The starting design is an 81-residue helical minibinder that lays its second, third and fourth helices against a bacterial secondary thiamine-phosphate synthase enzyme.

Target sequence: MKQEFFDVMVDTPGKSLRDISGVIQREVSDRGFDSGLLTIWCVHTGAALLVQANADEQVTADIEAFFEELVPKVPGKYRHKPTEDDNAPSHLRSLLTQTQISIPVEQGRLPLGKVQSLFLFEHREAPKTRTLKVHYIGA

Starting binder: GEEENLLKKRRLRRYARLARNNPSFRDSFLAALMAAYKGFSPEEKRELDEILARFAFAAGPDARPDLFRALAEWAERRFSQ

Predicted complex (target, then binder):
């Protein structure tokens, strides 16, 4: 039984859904993780983790359009304290999504469905480098 | 069409009921909300917007549960027909 901690860095070009399934699977493979539990923690409030369908590009575009319409960046829209370092739309996006996800590792693989992906959802407009803290426990 | 929108709203109400009592249904509720949202009336969108505005600066461990509870309660009431 092993326990490992490591970081994964993801560059984002601004508001986007980045499919990180391949990056995480590569880490699992390179480290020889075979059977266990993988936990991924996003250390930023300006980004989140999602597991969602990836059947085609329209699905990710629809998700992006939904959040843009639901929580738009409109000056003065949210009348509470706008002088803090957090943006109200990105705050709401973070509440609606997840800071962490736990995924099994089975026979060296993430058991994602055929049309399912793990995404990093960047809420901020500027390009960012995001750190994901990863913890594995198992064989 | 209008029949499709009604089906999406019924599904949203169903998942709202489930999500009120079980945090495991929050992602399903959000997905149902996304599917129904395009067919919301201007009044429904304004009501939803008011709920979201209450949580724009909410912090701490209760913020997410409280937001989903408020959204679920609203959806159940709104789409009870």
């Amino acid at each position: 039984m092993k326990q490992e901690f490591f970081d994964v860095m993801v560059d984002t070009p601004g508001k986007s859904l980045r499919d990180i399934s391949g990056v995480i699977q590569r880490e699992v493979s390179d480290r020889g993780f075979d059977s266990g539990l993988l936990t991924i923690w996003c250390v930023h409030t300006g980004a989140a983790l999602l597991v969602q369908a990836n059947a085609d590009e329209q699905v990710t575009a629809d998700i992006e359009a939904f959040f843009e319409e639901l929580v738009p960046k409109v000056p003065g829209k949210y009348r509470h304290k706008p002088t803090e370092d957090d943006n109200a739309p990105s705050h709401l996006r973070s509440l609606l999504t997840q800071t962490q996800i736990s995924i099994p590792v089975e026979q060296g693989r993430l058991p994602l469905g055929k049309v399912q992906s793990l995404f990093l959802f960047e809420h901020r407009e500027a390009p960012k480098t995001r750190t994901l803290k990863v913890h594995y426990i198992g064989a | 069409g209008e029949e499709e929108n009604l089906l999406k709203k019924r599904r949203l109400r169903r998942y709202a009921r489930l999500a009120r009592n079980n945090p495991s249904f929050r992602d399903s509720f959000l997905a149902a909300l996304m599917a129904a949202y395009k067919g919301f009336s201007p009044e429904e969108k304004r009501e939803l917007d008011e709920i979201l505005a209450r949580f724009a600066f909410a912090a701490g461990p209760d913020a997410r549960p409280d937001l989903f509870r408020a959204l679920a309660e609203w959806a159940e009431r709104r789409f009870s027909q």

The binder covers a largely hydrophobic surface. Its L33, M34, Y37, L48 and L52 sit on the target helix carrying I63, F66 and L70, while its L30, A63, L67 and F68 meet target L95 and L96. Binder A53, A56 and F57 lean on a target loop at Y78. Polar links run from binder D27 to target Q98, from binder D49 to target K77, and from binder R64 to the target backbone. Every structure and outcome here comes from computational prediction and evaluation of the interface, not from measurement.

The first design is D27Y+F57V. Binder D27 hydrogen-bonds to target Q98, and F57 rests on target Y78, H80 and A88. The modelled interaction gets weaker. The new tyrosine keeps the Q98 bond and adds packing on target L50, but the valine reaches only H80. Losing the ring's broad contact is the likelier cost, though the pair does not separate the two effects.

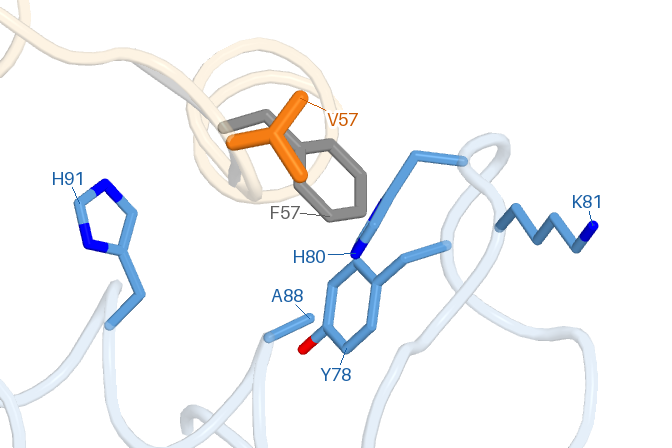
F57V near target Y78, H80 and A88, with the old side chain gray, the new one orange and target residues blue. These views use one predicted model apiece and draw its polar contacts as dashes; the text follows the consensus of the predictions, so the two can differ.

Returning to the start, A56L+A63S replaces two alanines that touch target Y78 and L95, respectively. This design underperforms in silico. The leucine finds target P72, V74, A88 and L92, while the serine only grazes L95. Binder D49 loses its salt bridge and binder A53 leaves target Y78, suggesting that the extra bulk unseats the neighboring helix.

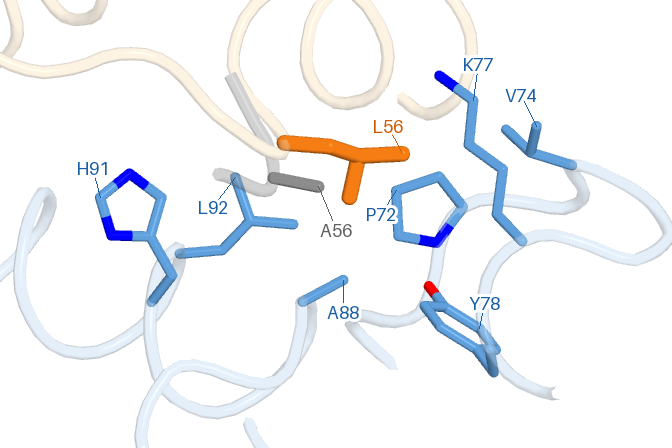
A56L among target P72, V74, Y78, A88 and L92.

D27S+L30I changes the binder's hydrogen-bond partner for target Q98 and a leucine lying on target L96. Predicted binding is improved, and this becomes the best design so far. Both new side chains keep those partners. Elsewhere, binder R64 trades the backbone of target T97 for that of S94, and binder A63 comes off target L95. Such small shifts do not clearly explain the gain.

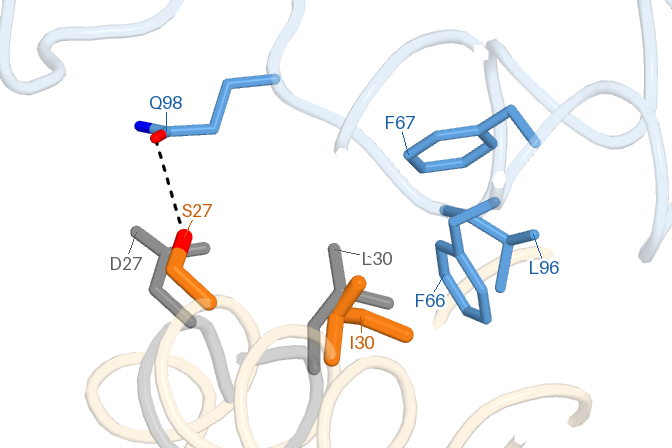
L30I and D27S with target F66, F67, L96 and Q98.

On this new background comes K45H+R64Y. Here binder K45 forms a salt bridge with target E69, and R64 lies on target L95 while bonding to the backbone of S94 and L95. The modelled interaction gets much weaker. The histidine has no stable partner and the tyrosine merely brushes L95. Binder K38 picks up E69, so the missing backbone bonds may be the greater loss.

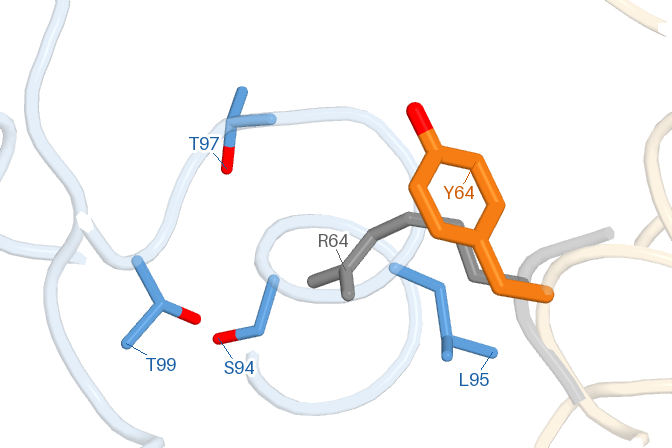
R64Y beside target S94, L95 and T97.

D49K+A53R puts positive charges in place of the aspartate paired with target K77 and the alanine against target Y78. The pair is expected to hurt badly. Binder K49 settles on target E69 and L70, and binder R53 ends up close to K77. An attraction has become a likely repulsion, a plausible reason for the drop.

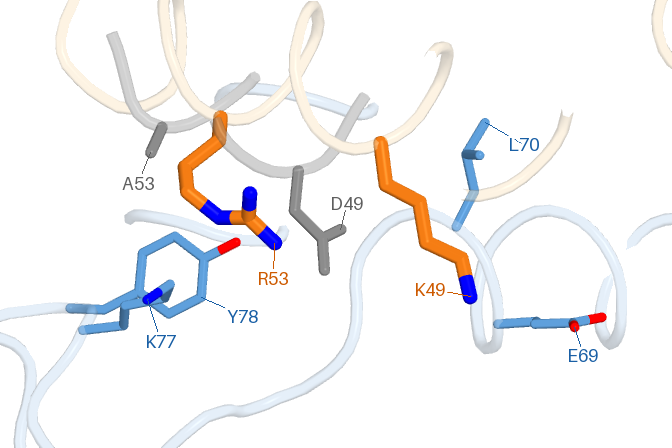
D49K and A53R with target E69, L70, K77 and Y78.

In K45N+L67F, the binder gives up the lysine paired with target E69 and enlarges a leucine seated on target L95 and L96. Predicted binding is sharply reduced. No reliable binding mode emerges, so there are no new contacts to read. The ring may crowd the two target leucines, and asparagine cannot form the salt bridge.

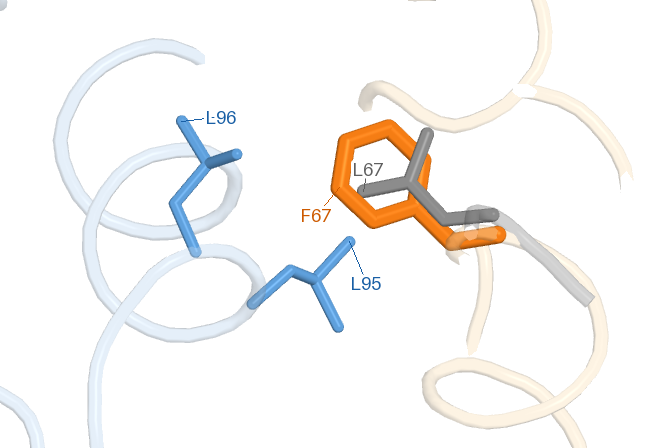
L67F and target L95 and L96.

F57A+R64H alters the ring now lying on target Y78, R79 and A88, along with the arginine holding the backbone of target S94 and L95. It falls far behind the best design so far in silico. The alanine touches only target H80, and the histidine keeps L95 but loses S94. Both replacements probably lack the reach of the originals.

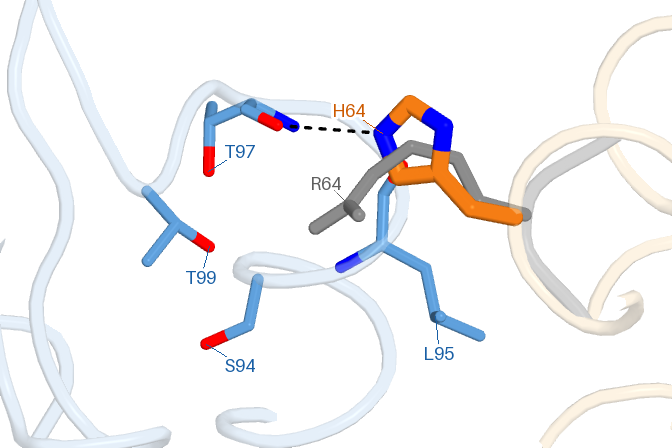
R64H next to target S94, L95 and T97.

L48M+F57K changes the same ring and a binder leucine that contacts target L70. The modelled interaction weakens greatly. Methionine still meets L70, but the lysine finds no lasting contact, and binder D49 and A53 lose target K77 and Y78. The ring may therefore help hold this whole stretch against the target loop.

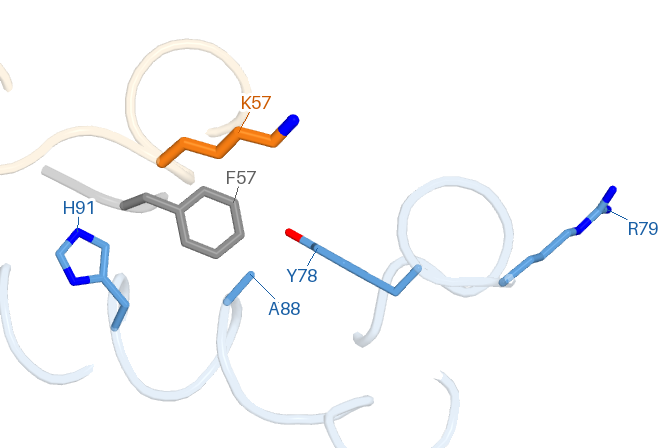
F57K with target Y78, R79, A88 and H91.

L52I+A53T introduces branched side chains where binder L52 touches target L70 and L96 and A53 touches target Y78. The modelled interaction gets stronger, making this the best design so far, with D27S+L30I retained. The isoleucine keeps L70 and exchanges L96 for L92, while the threonine stays on Y78. A snugger fit is plausible, although binder I30 leaves target L96 and binder Y37 leaves target L70. Neither mutation can be credited alone.

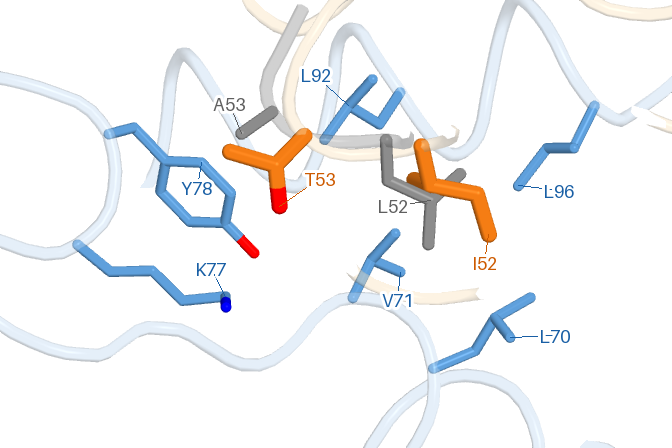
L52I and A53T among target L70, Y78, L92 and L96.

Built on that design, F57Y+R64K makes conservative swaps at the ring on target Y78, R79 and A88 and the arginine on target S94 and L95. Predicted binding is essentially unchanged. The tyrosine preserves the packing and adds a hydrogen bond to the Y78 backbone. The lysine stays on L95 and bonds to the backbone of target T97 instead. Each seems to retain the chemistry its site needs.

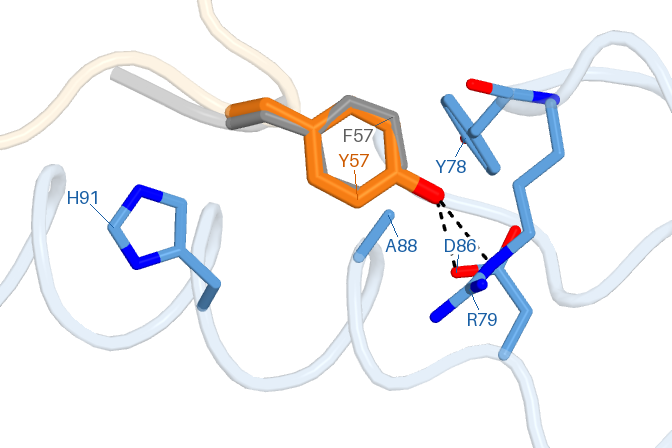
F57Y with target Y78, R79, D86 and A88.

Y37W+F57Y pairs that tyrosine substitution with a larger ring at binder Y37, which lies on target F66 and E69. The design performs about as well in silico as the best so far. Binder Y57 keeps the phenylalanine's partners, and the tryptophan adds target L70 and a hydrogen bond to E69. However, binder K45 loses its salt bridge to E69, which may cancel the benefit.

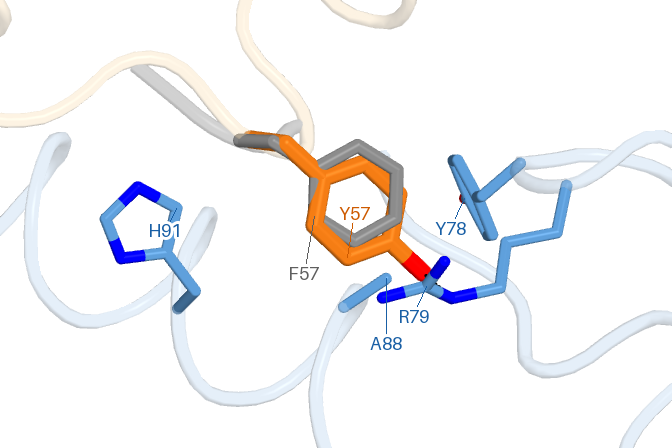
F57Y beside target Y78, R79, A88 and H91.

Y37W+R64K again changes the tyrosine on target F66 and E69, this time with the arginine on target S94 and L95. The modelled interaction holds roughly steady. The tryptophan and lysine repeat their earlier contacts, and binder K45 again lets go of E69. Tryptophan appears to compete for that glutamate, substituting one polar link for another.

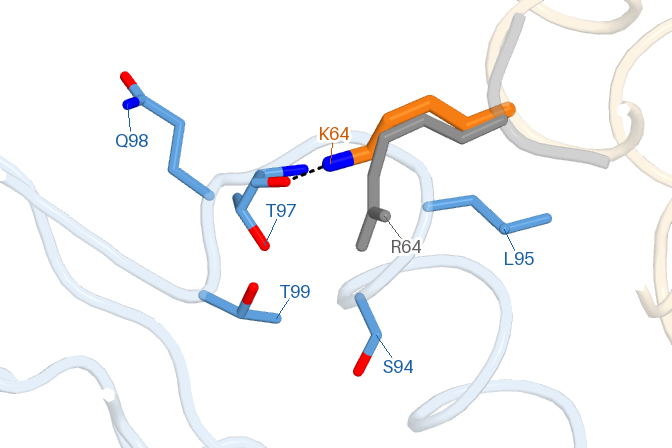
R64K near target S94, L95, T97 and Q98.

R11L+F57Y combines a first-helix arginine that has no consistent target contact with the ring on target Y78, R79 and A88. The pair is expected to make little difference. Binder L11 also stays out of the interface, and Y57 packs against Y78 alone while bonding to its backbone. This is the closest look at F57Y by itself, and it suggests the hydroxyl brings no net gain.

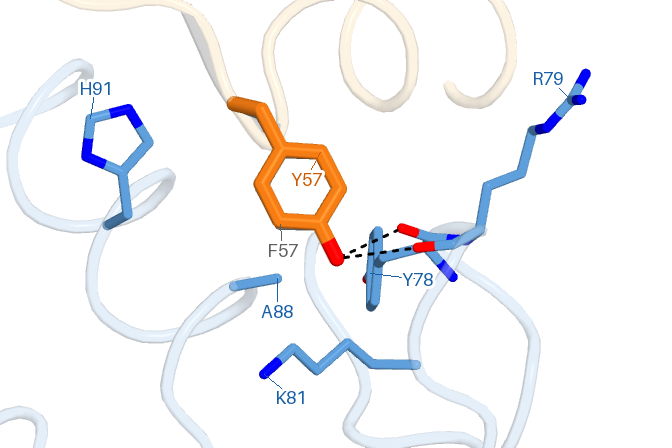
F57Y with target Y78, R79, K81 and A88.

I52P+F57E replaces the isoleucine on target L70 and L92 and the ring on the target's Y78 loop. Predicted binding drops steeply, and the model cannot place the binder with confidence. Proline probably disrupts the third helix, while glutamate puts a charge where an aromatic face was.

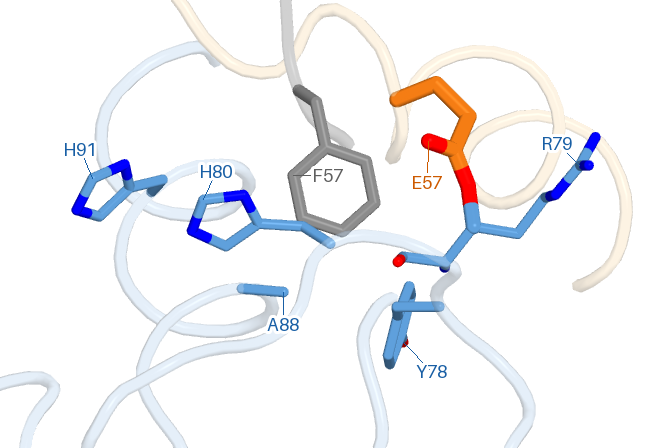
F57E and target Y78, R79, H80 and A88.

L48I+T53Y reshapes the binder residues touching target L70 and Y78, respectively. The modelled interaction is weaker. The tyrosine packs against target K77 and Y78 and bonds to the K77 backbone, but the isoleucine nearly loses L70, and binder F57 shifts from target R79 to K81. The added contacts may not repay the disturbed packing around them.

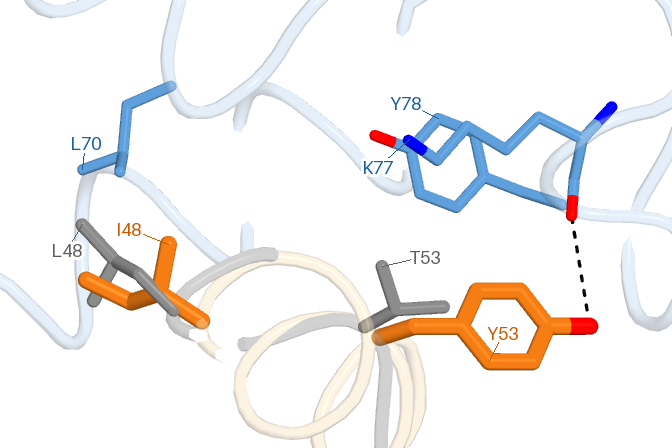
T53Y and L48I with target L70, K77 and Y78.

Y37E+F57I removes two binder rings, one from target F66 and E69 and the other from target Y78, R79 and A88. It underperforms by a wide margin in silico, with no dependable docked arrangement. Besides the lost aromatic surface, the new glutamate would probably be repelled by target E69.

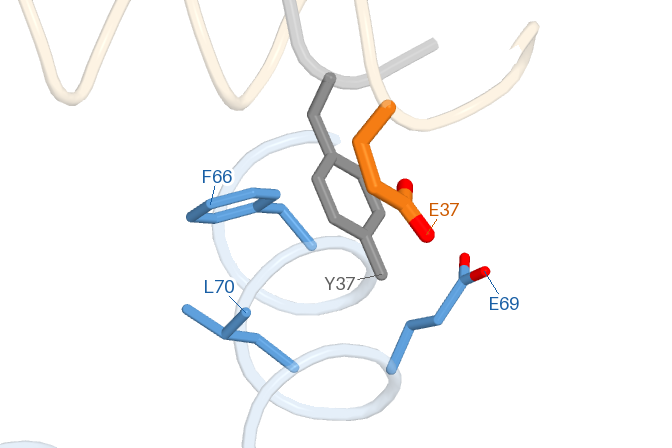
Y37E and target F66, E69 and L70.

Y37A+F55M trims the tyrosine on target F66 and E69 and replaces a phenylalanine that only skims target H91, L92 and L95. This is expected to hurt severely, and the binder's position becomes uncertain. Alanine would leave F66 less covered, and F55 may support the binder's own fold, so either mutation could be responsible.

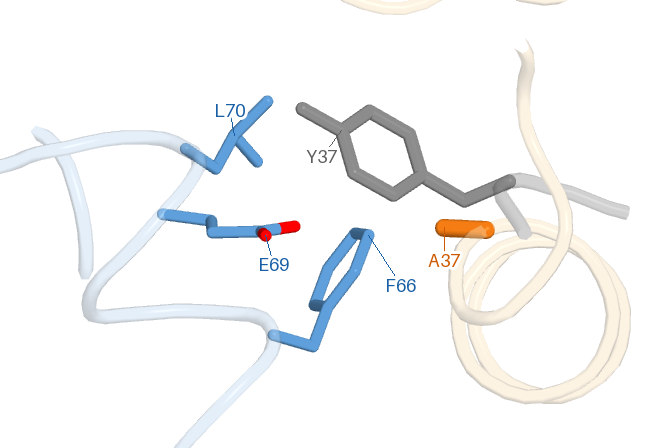
Y37A with target F66, E69 and L70.

M34I+L71Q changes a methionine lying across target I63 and F66 and a leucine in marginal contact with target L96. Predicted binding is greatly reduced, and no trustworthy complex results. Isoleucine may lack methionine's flexible reach, or glutamine may unsettle the binder's hydrophobic core, but there are no contacts to decide between them.

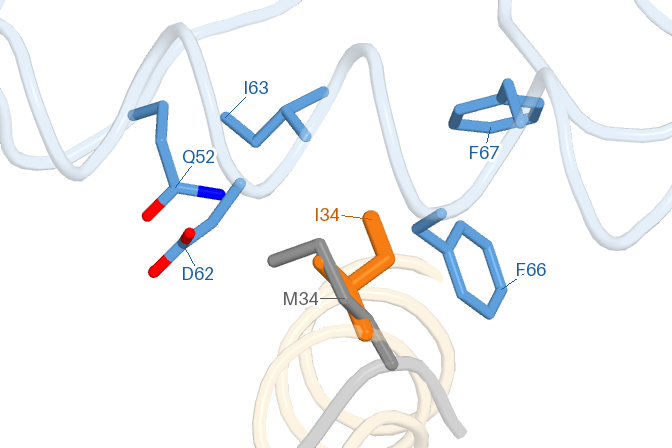
M34I and target D62, I63, F66 and F67.

The best design overall is D27S+L30I+L52I+A53T, which outperforms the start in silico and has a confidently predicted interface.

Final binder: GEEENLLKKRRLRRYARLARNNPSFRSSFIAALMAAYKGFSPEEKRELDEIITRFAFAAGPDARPDLFRALAEWAERRFSQ

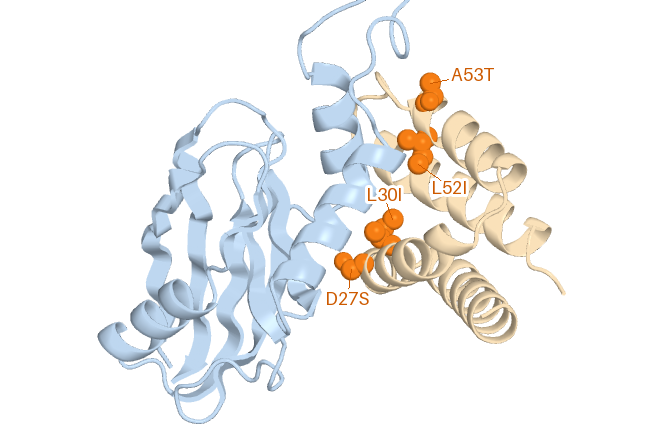
The final complex, with the target pale blue, the binder pale orange and side chains that differ from the start as orange spheres.

The predictions favor a binder that covers this target's hydrophobic patches with closely fitting side chains. Binder L33, M34 and Y37 cover the region around target F66, L48 and I52 meet target L70, and L67 and F68 meet target L96. Positions 37 and 57 favor aromatic rings: tyrosine or tryptophan at 37, and phenylalanine or tyrosine at 57, against target Y78. Beside that same target residue, small side chains such as binder T53 and A56 are preferred.

Around this packing, the predictions favor a hydrogen-bonding residue such as serine at binder 27 for target Q98, an acid at 49 for target K77, and arginine or lysine at 64 for the backbone near target L95. Target E69 can pair with binder K45 or W37. The things to avoid are positive charge facing target K77, negative charge facing target E69, loss of either ring, proline in the third helix, and extra bulk at binder 53, 56 or 67. Because mutations came in pairs, these preferences are inferences, firmest where several designs agree, as at position 57.